Student: The target is a histidine kinase from Saccharophagus degradans, possibly just one domain of it: MDVVAEVSKQELKQWLVENIGRMLIMSYDDIDCSAHLTELGMDSQETLSLLGQMEDWLGIRFPASMSEELGSINELVDSISNLYK

The starting design is a 94-residue minibinder: PRVADLSDEEVDALIDQAEEIYDEIIARYAPRGSRAVIAVFEDLADLVQDPDGRRRFDELFPIVKEQYRRRGVHVSEKRLRRITLIFLAILLAQ

Computed backbone of the complex, before any changes:
Amino acid sequence: MDVVAEVSKQELKQWLVENIGRMLIMSYDDIDCSAHLTELGMDSQETLSLLGQMEDWLGIRFPASMSEELGSINELVDSISNLYK
Amino acid sequence: PRVADLSDEEVDALIDQAEEIYDEIIARYAPRGSRAVIAVFEDLADLVQDPDGRRRFDELFPIVKEQYRRRGVHVSEKRLRRITLIFLAILLAQ
Repeated sequence: MDVVAEVSKQELKQWLVENIGRMLIMSYDDIDCSAHLTELGMDSQETLSLLGQMEDWLGIRFPASMSEELGSINELVDSISNLYK
Repeated sequence: PRVADLSDEEVDALIDQAEEIYDEIIARYAPRGSRAVIAVFEDLADLVQDPDGRRRFDELFPIVKEQYRRRGVHVSEKRLRRITLIFLAILLAQ
């Protein structure tokens, strides 16, 4: 069984907004996709949980360094999209 | 239950109850790891997945925030949202 993770940037962004909103109990409209995750209120344990949930959803494993180089939702979308190319 | 019908005393008492439940959640789930605590609040967030739940939460949040201000107690925005969510769960269970 091949792992297939063919997801658009729009789908990645929507998934992140929904899951971060659920995790932080925030309206999706209040989530600033250009703000650093820590500015949104994410701590390191929430961030690791989010990344693990994304790995499960996409069926891939992120580089270990990804948790150390996180910025905004927009930046994370770009980083993940570059893993596919 | 209608948020507008709550007296200041009722709000204060429901905040105390929500704080007890928050502490109980931490005591029960934190030993299993931080992901277990996160999952509990992700499950509770289902209450605000529809417009009615979101609207009730948005009505409650400033009321709860104001009550903490009156107490002279600073709480993080994240803790405030979690307490408000538990408060909402208590109201819906009545």

Where do they meet?

Tutor: The site spans the target's helical residues N19, R22, M23, L24, Y28, Q45, E46, S49, G52, Q53 and D56, plus loop residues I25, M26, S27, G41 and D43. The binder faces it with helices 2, 3 and 4. All structures and binding effects here are computed, and none is measured.

Student: The first trial is R81M. In binder helix 4, R81 hydrogen-bonds to the target's L24 backbone and rests against I25 and M26. What happens?

Tutor: The mutation is predicted to be harmful. Methionine keeps only the I25 contact, and other contacts shift around the interface. Its side chain cannot donate a hydrogen bond, which probably explains the loss.

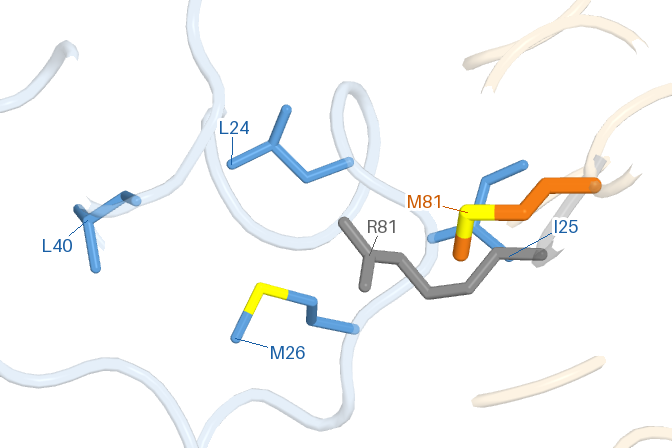
R81M beside target L24, I25, M26 and L40, with the old side chain gray, the new one orange and target residues blue. Throughout, dashed lines are the polar contacts of just the one model drawn; some don't hold up in repeat predictions, and the text doesn't count them.

Student: What about K78R/R81E? K78, also in helix 4, forms salt bridges with the target's D43 and E46 and a hydrogen bond to its G41 backbone.

Tutor: That brings a large predicted loss, with no reliable pose. Glutamate near an acidic patch may be repelled, and arginine may not fit where lysine does, but the effects cannot be separated.

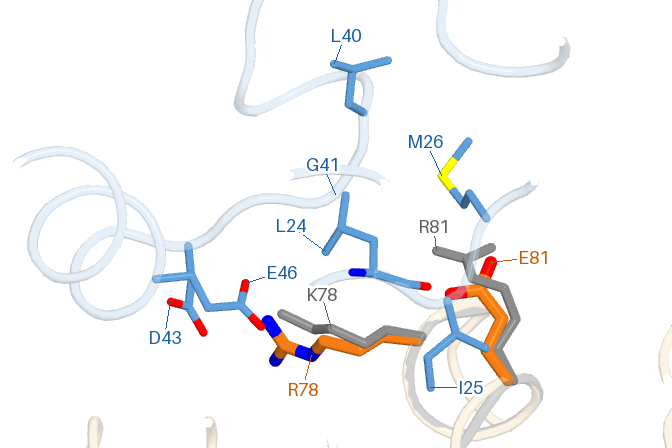
K78R/R81E laid onto the earlier design's pose, with target L24, I25, M26, G41, D43 and E46.

Student: And E42M? In helix 2, E42 touches the target's M23 and hydrogen-bonds to Q53.

Tutor: The modelled interface improves, making this the current lead. Methionine lies against the target's N19, R22, M23 and Q53, with a backbone hydrogen bond to R22, while the binder's D43 gains a salt bridge to R22. A flexible, nonpolar chain seems to cover this surface better than a carboxylate.

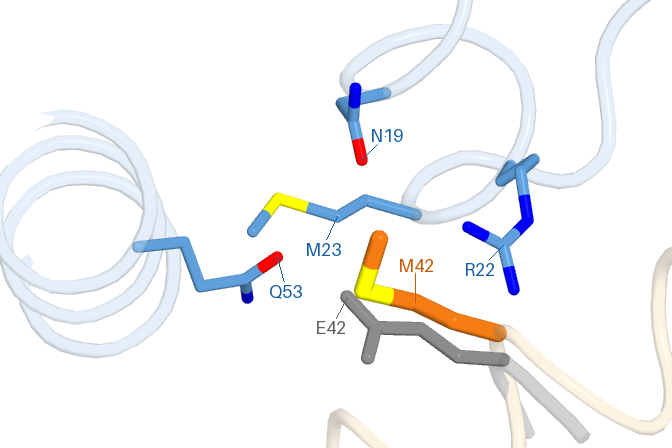
E42M among target N19, R22, M23 and Q53.

Student: How does R54W/L85F fare? R54 in helix 3 touches the target's S27, and L85 in helix 4 touches I25.

Tutor: It underperforms badly in silico. Tryptophan spreads over the target's I25, M26 and S27, and phenylalanine still meets I25, so the contacts don't explain it. Crowding is possible, but neither mutation can be blamed individually.

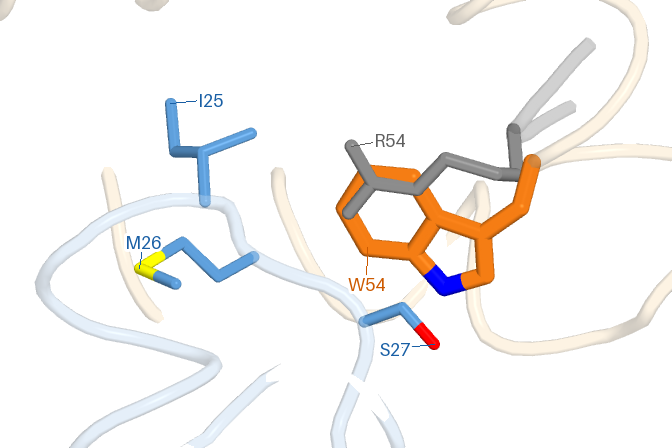
R54W beside target I25, M26 and S27.

Student: In helix 2, A45 sits against the target's R22 and I25. What does A45M do?

Tutor: It is predicted to destabilize the complex. Methionine touches the same residues, but the binder's D43 loses its bridge to R22 and its Q49 leaves the target's Y28. The larger side chain may nudge its neighbours out of place.

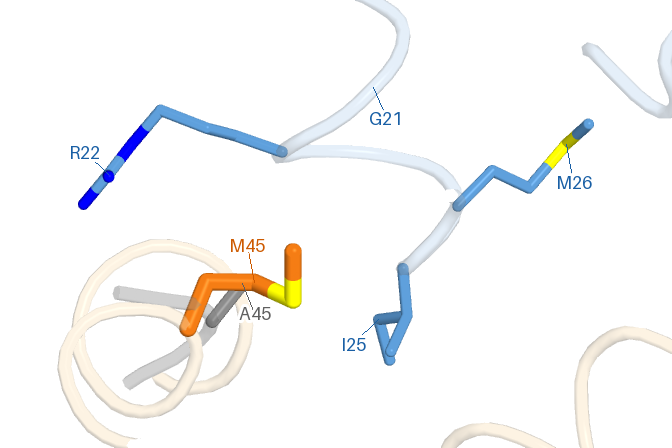
A45M near target G21, R22, I25 and M26.

Student: What if M42H replaces the methionine covering the target's N19, R22, M23 and Q53?

Tutor: The modelled interface deteriorates. Histidine hydrogen-bonds to R22 but gives up the other partners, and the bridge from binder D43 disappears. The added polar contact apparently cannot repay the lost coverage.

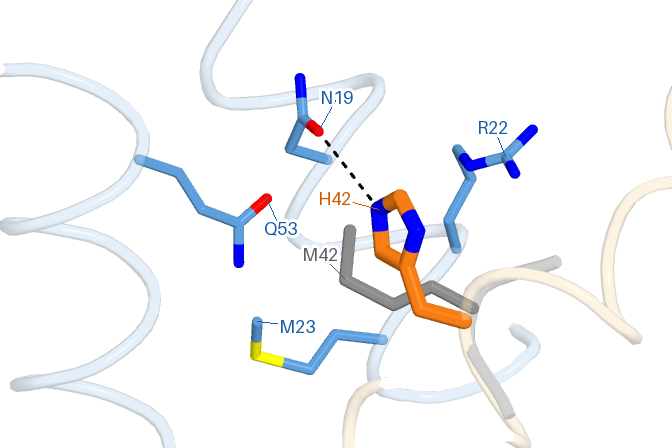
M42H with target N19, R22, M23 and Q53.

Student: R35L/M42Y changes that methionine along with R35, a helix 2 residue that touches the target's Q53 and pairs with D56. What is the result?

Tutor: The pair is predicted to be harmless but no better, so the current lead stays. Leucine only grazes the target's Q45 and S49, while tyrosine hydrogen-bonds to N19 and covers R22 and M23. Tyrosine may be a workable substitute, though opposing effects could be cancelling.

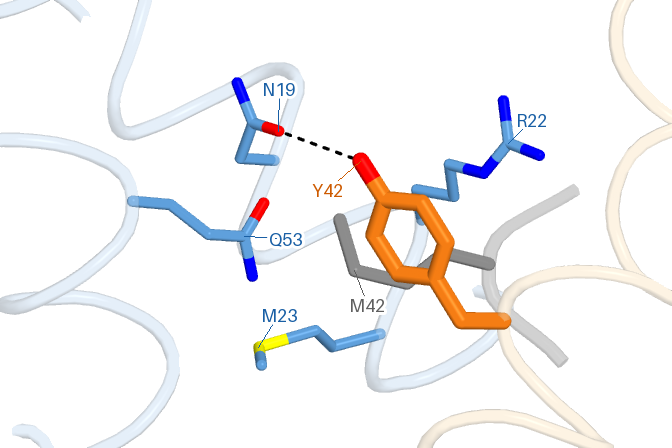
M42Y with target N19, R22, M23 and Q53.

Student: Next is R35T/R54Q/K78N, changing the binder's partners for the target's D56, S27 and the acidic pair D43 and E46, respectively.

Tutor: The predicted loss is large. Threonine hardly reaches the target, glutamine still meets S27, and asparagine keeps only a hydrogen bond to E46. Losing the lysine's salt bridges is a plausible cause, although this trial doesn't isolate it.

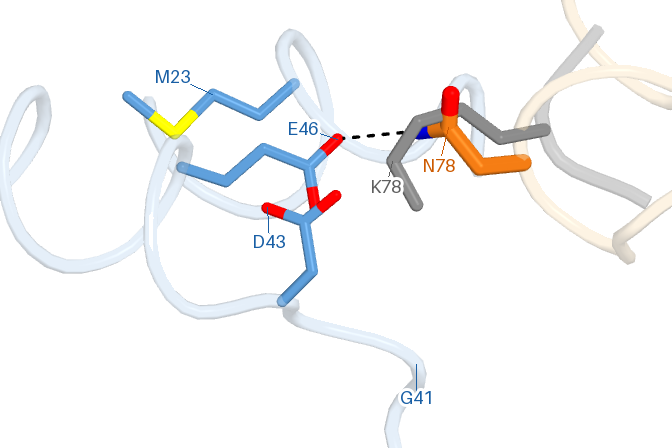
K78N near target M23, G41, D43 and E46.

Student: And S34K/M42Q? S34 in helix 2 touches the target's Q45, and M42 still occupies the patch around M23.

Tutor: This variant underperforms in silico. Lysine stays against Q45, while glutamine hydrogen-bonds to the target's N19 and Q53 and still touches R22 and M23. Position 42 may prefer a less polar chain, but the lysine could also be responsible.

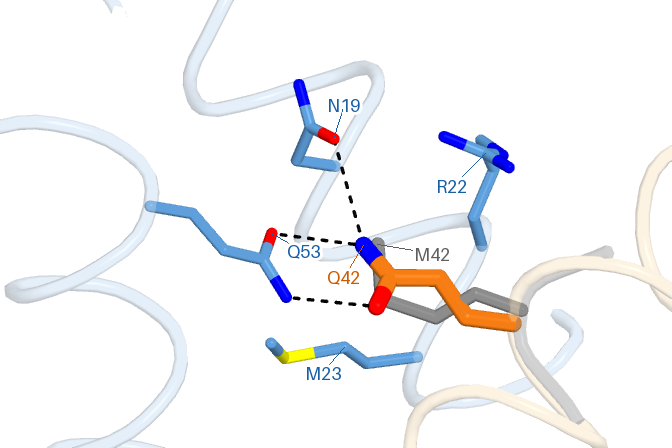
M42Q among target N19, R22, M23 and Q53.

Student: What about R54K/R81Y? R54 leans on the target's S27, while R81 bonds to the L24 backbone and touches I25.

Tutor: Together they are predicted to be very harmful. Lysine preserves the S27 contact, but tyrosine loses the hydrogen bond and merely brushes I25. That casts suspicion on position 81, without clearing the lysine.

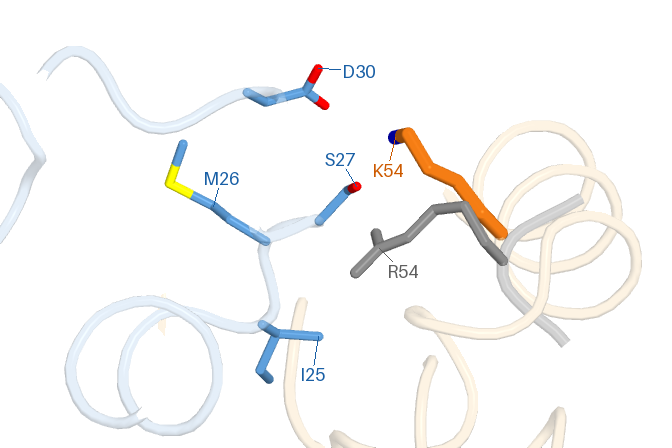
R54K beside target I25, M26, S27 and D30.

Student: R35E reverses the charge of the arginine that touches the target's Q53 and pairs with D56. Does that matter?

Tutor: It is predicted to be neutral, and the current lead is unchanged. Glutamate loses both contacts and just skims the target's S49. The salt bridge evidently contributes little, perhaps because water competes for it at the interface's edge.

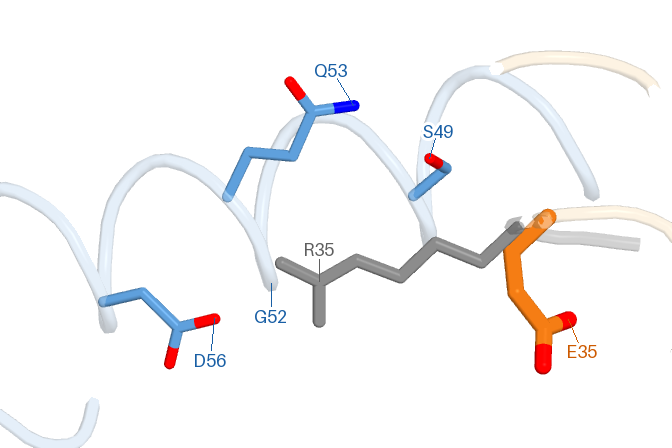
R35E near target S49, G52, Q53 and D56.

Student: And R81T, replacing the arginine that reaches the target's L24 backbone and I25?

Tutor: It yields a predicted loss. Threonine retains the I25 contact but not the hydrogen bond, and the binder's R54 slips off the target's S27. Together with R81M, this suggests the position needs both reach and a hydrogen-bond donor.

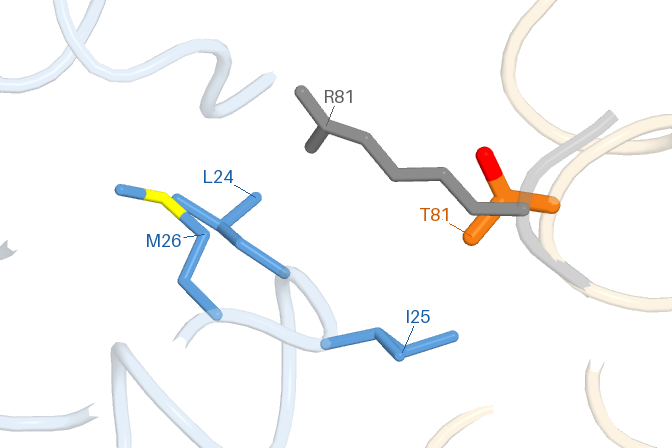
R81T beside target L24, I25 and M26.

Student: How about I38S/M42R/K78R? I38 in helix 2 nestles against the target's M23 and E46, M42 covers the adjoining patch, and K78 bridges to D43 and E46.

Tutor: The combination is predicted to destabilize the complex severely, and no trustworthy pose emerges. Serine removes nonpolar bulk, and arginine at 42 would bring positive charge near the target's R22. Both trials containing K78R lack a convincing pose, but neither tests it alone.

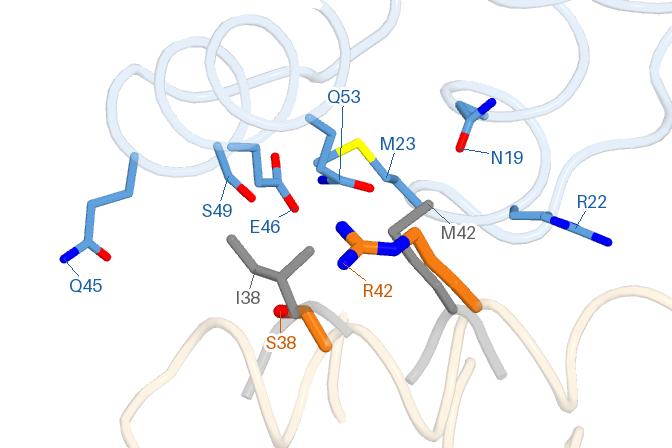
M42R and I38S with target N19, R22, M23, Q45, E46, S49 and Q53.

Student: What does Q49R/L85V do? Q49 in helix 2 touches the target's Y28, and L85 touches I25.

Tutor: It outperforms the current lead in silico and takes its place. Valine keeps the I25 contact, and nearby the binder's K78 reaches the target's L24, R81 regains M26, and R82 hydrogen-bonds to the M23 backbone. The new arginine sits near the like-charged target R22, which loses its bridge to binder D43. A smaller residue at 85 may let helix 4 settle closer, but the credit belongs to the pair.

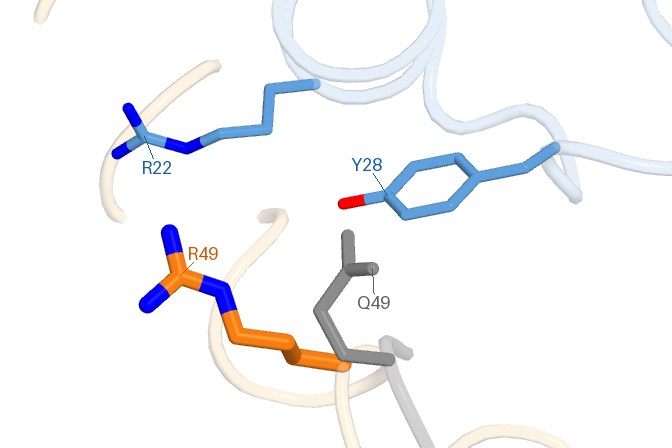
Q49R near target R22 and Y28.

Student: Now R35T/R54V/R82N. R35 only skirts the target's S49 and G52 at this point, and R54 touches S27. R82, in helix 4, bonds to the M23 backbone, lies against I25 and pairs with E46.

Tutor: The modelled interface deteriorates sharply. Threonine remains marginal and valine touches the target's M26 and S27, but asparagine makes no lasting contact. Helix 2 also loses contacts with the target's R22 and M23. Removing R82 is the likeliest cause, though it is not tested alone.

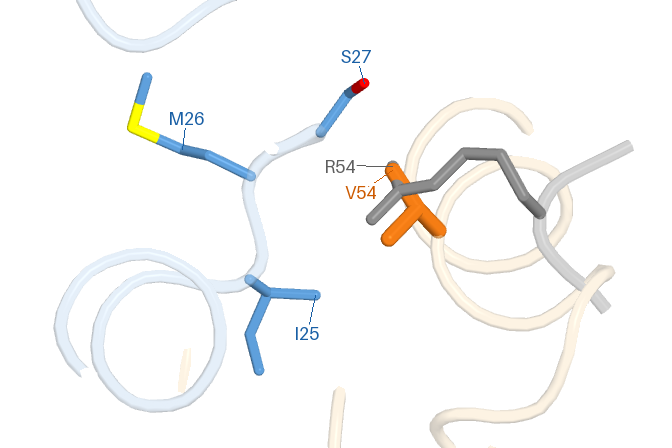
R54V beside target I25, M26 and S27.

Student: And E20R/A39E/R54W? Neither E20 in helix 1 nor A39 in helix 2 touches the target consistently, while R54 meets S27.

Tutor: This set is predicted to be helpful and becomes the current lead. R20 stays out of contact, E39 brushes the target's Q53, and tryptophan covers I25, M26 and S27. The bridge from binder D43 to R22 returns, though some other contacts fade. The broad ring plausibly suits this partly nonpolar loop, but the other mutations may contribute. Since R54W also appears in the large loss with L85F, its value may depend on its neighbours, such as position 85.

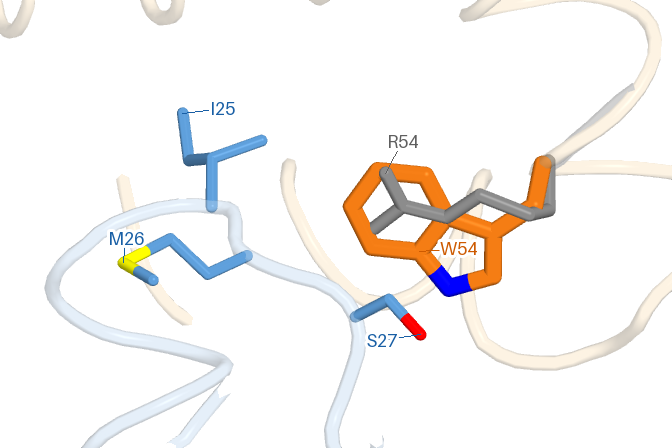
R54W with target I25, M26 and S27.

Student: Which design is best overall?

Tutor: That last one, carrying E20R, A39E, E42M, Q49R, R54W and L85V. It far outperforms the start in silico, and its interface is predicted with confidence.

Its sequence is: PRVADLSDEEVDALIDQAERIYDEIIARYAPRGSRAVIEVFMDLADLVRDPDGWRRFDELFPIVKEQYRRRGVHVSEKRLRRITVIFLAILLAQ

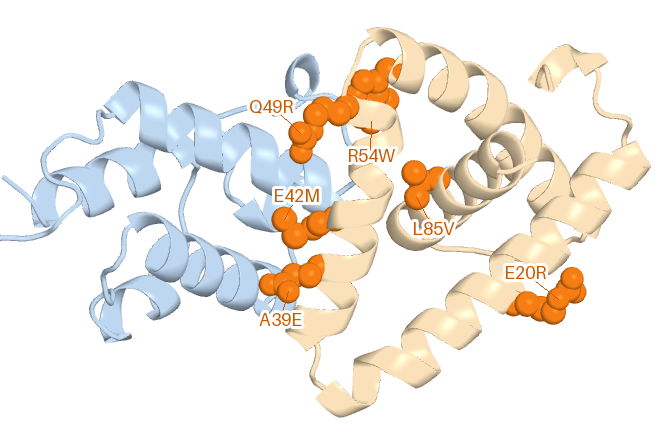
The final complex, with the target pale blue, the binder pale orange and side chains that differ from the start as orange spheres.

Student: So what does this target want from a binder?

Tutor: The predictions favor surrounding the target's I25 with binder W54, F57, V85 and the long side chains of R81 and R82. They favor arginine at 81, able to hydrogen-bond to the loop backbone, which it does at I25 in the final design. Positive K78 and R82 suit the target's acidic patch, although that evidence comes from combined mutations.

On helix 2, they favor methionine at 42 and retain isoleucine at 38, both over the target's M23, with a small alanine at 45. The binder's D43 and D46 pair with the target's R22, while position 35 tolerates even a charge reversal. The changes to avoid are histidine at 42, methionine at 45, replacing R81, combinations that remove K78 or R82, and bulky aromatics at 54 and 85 together.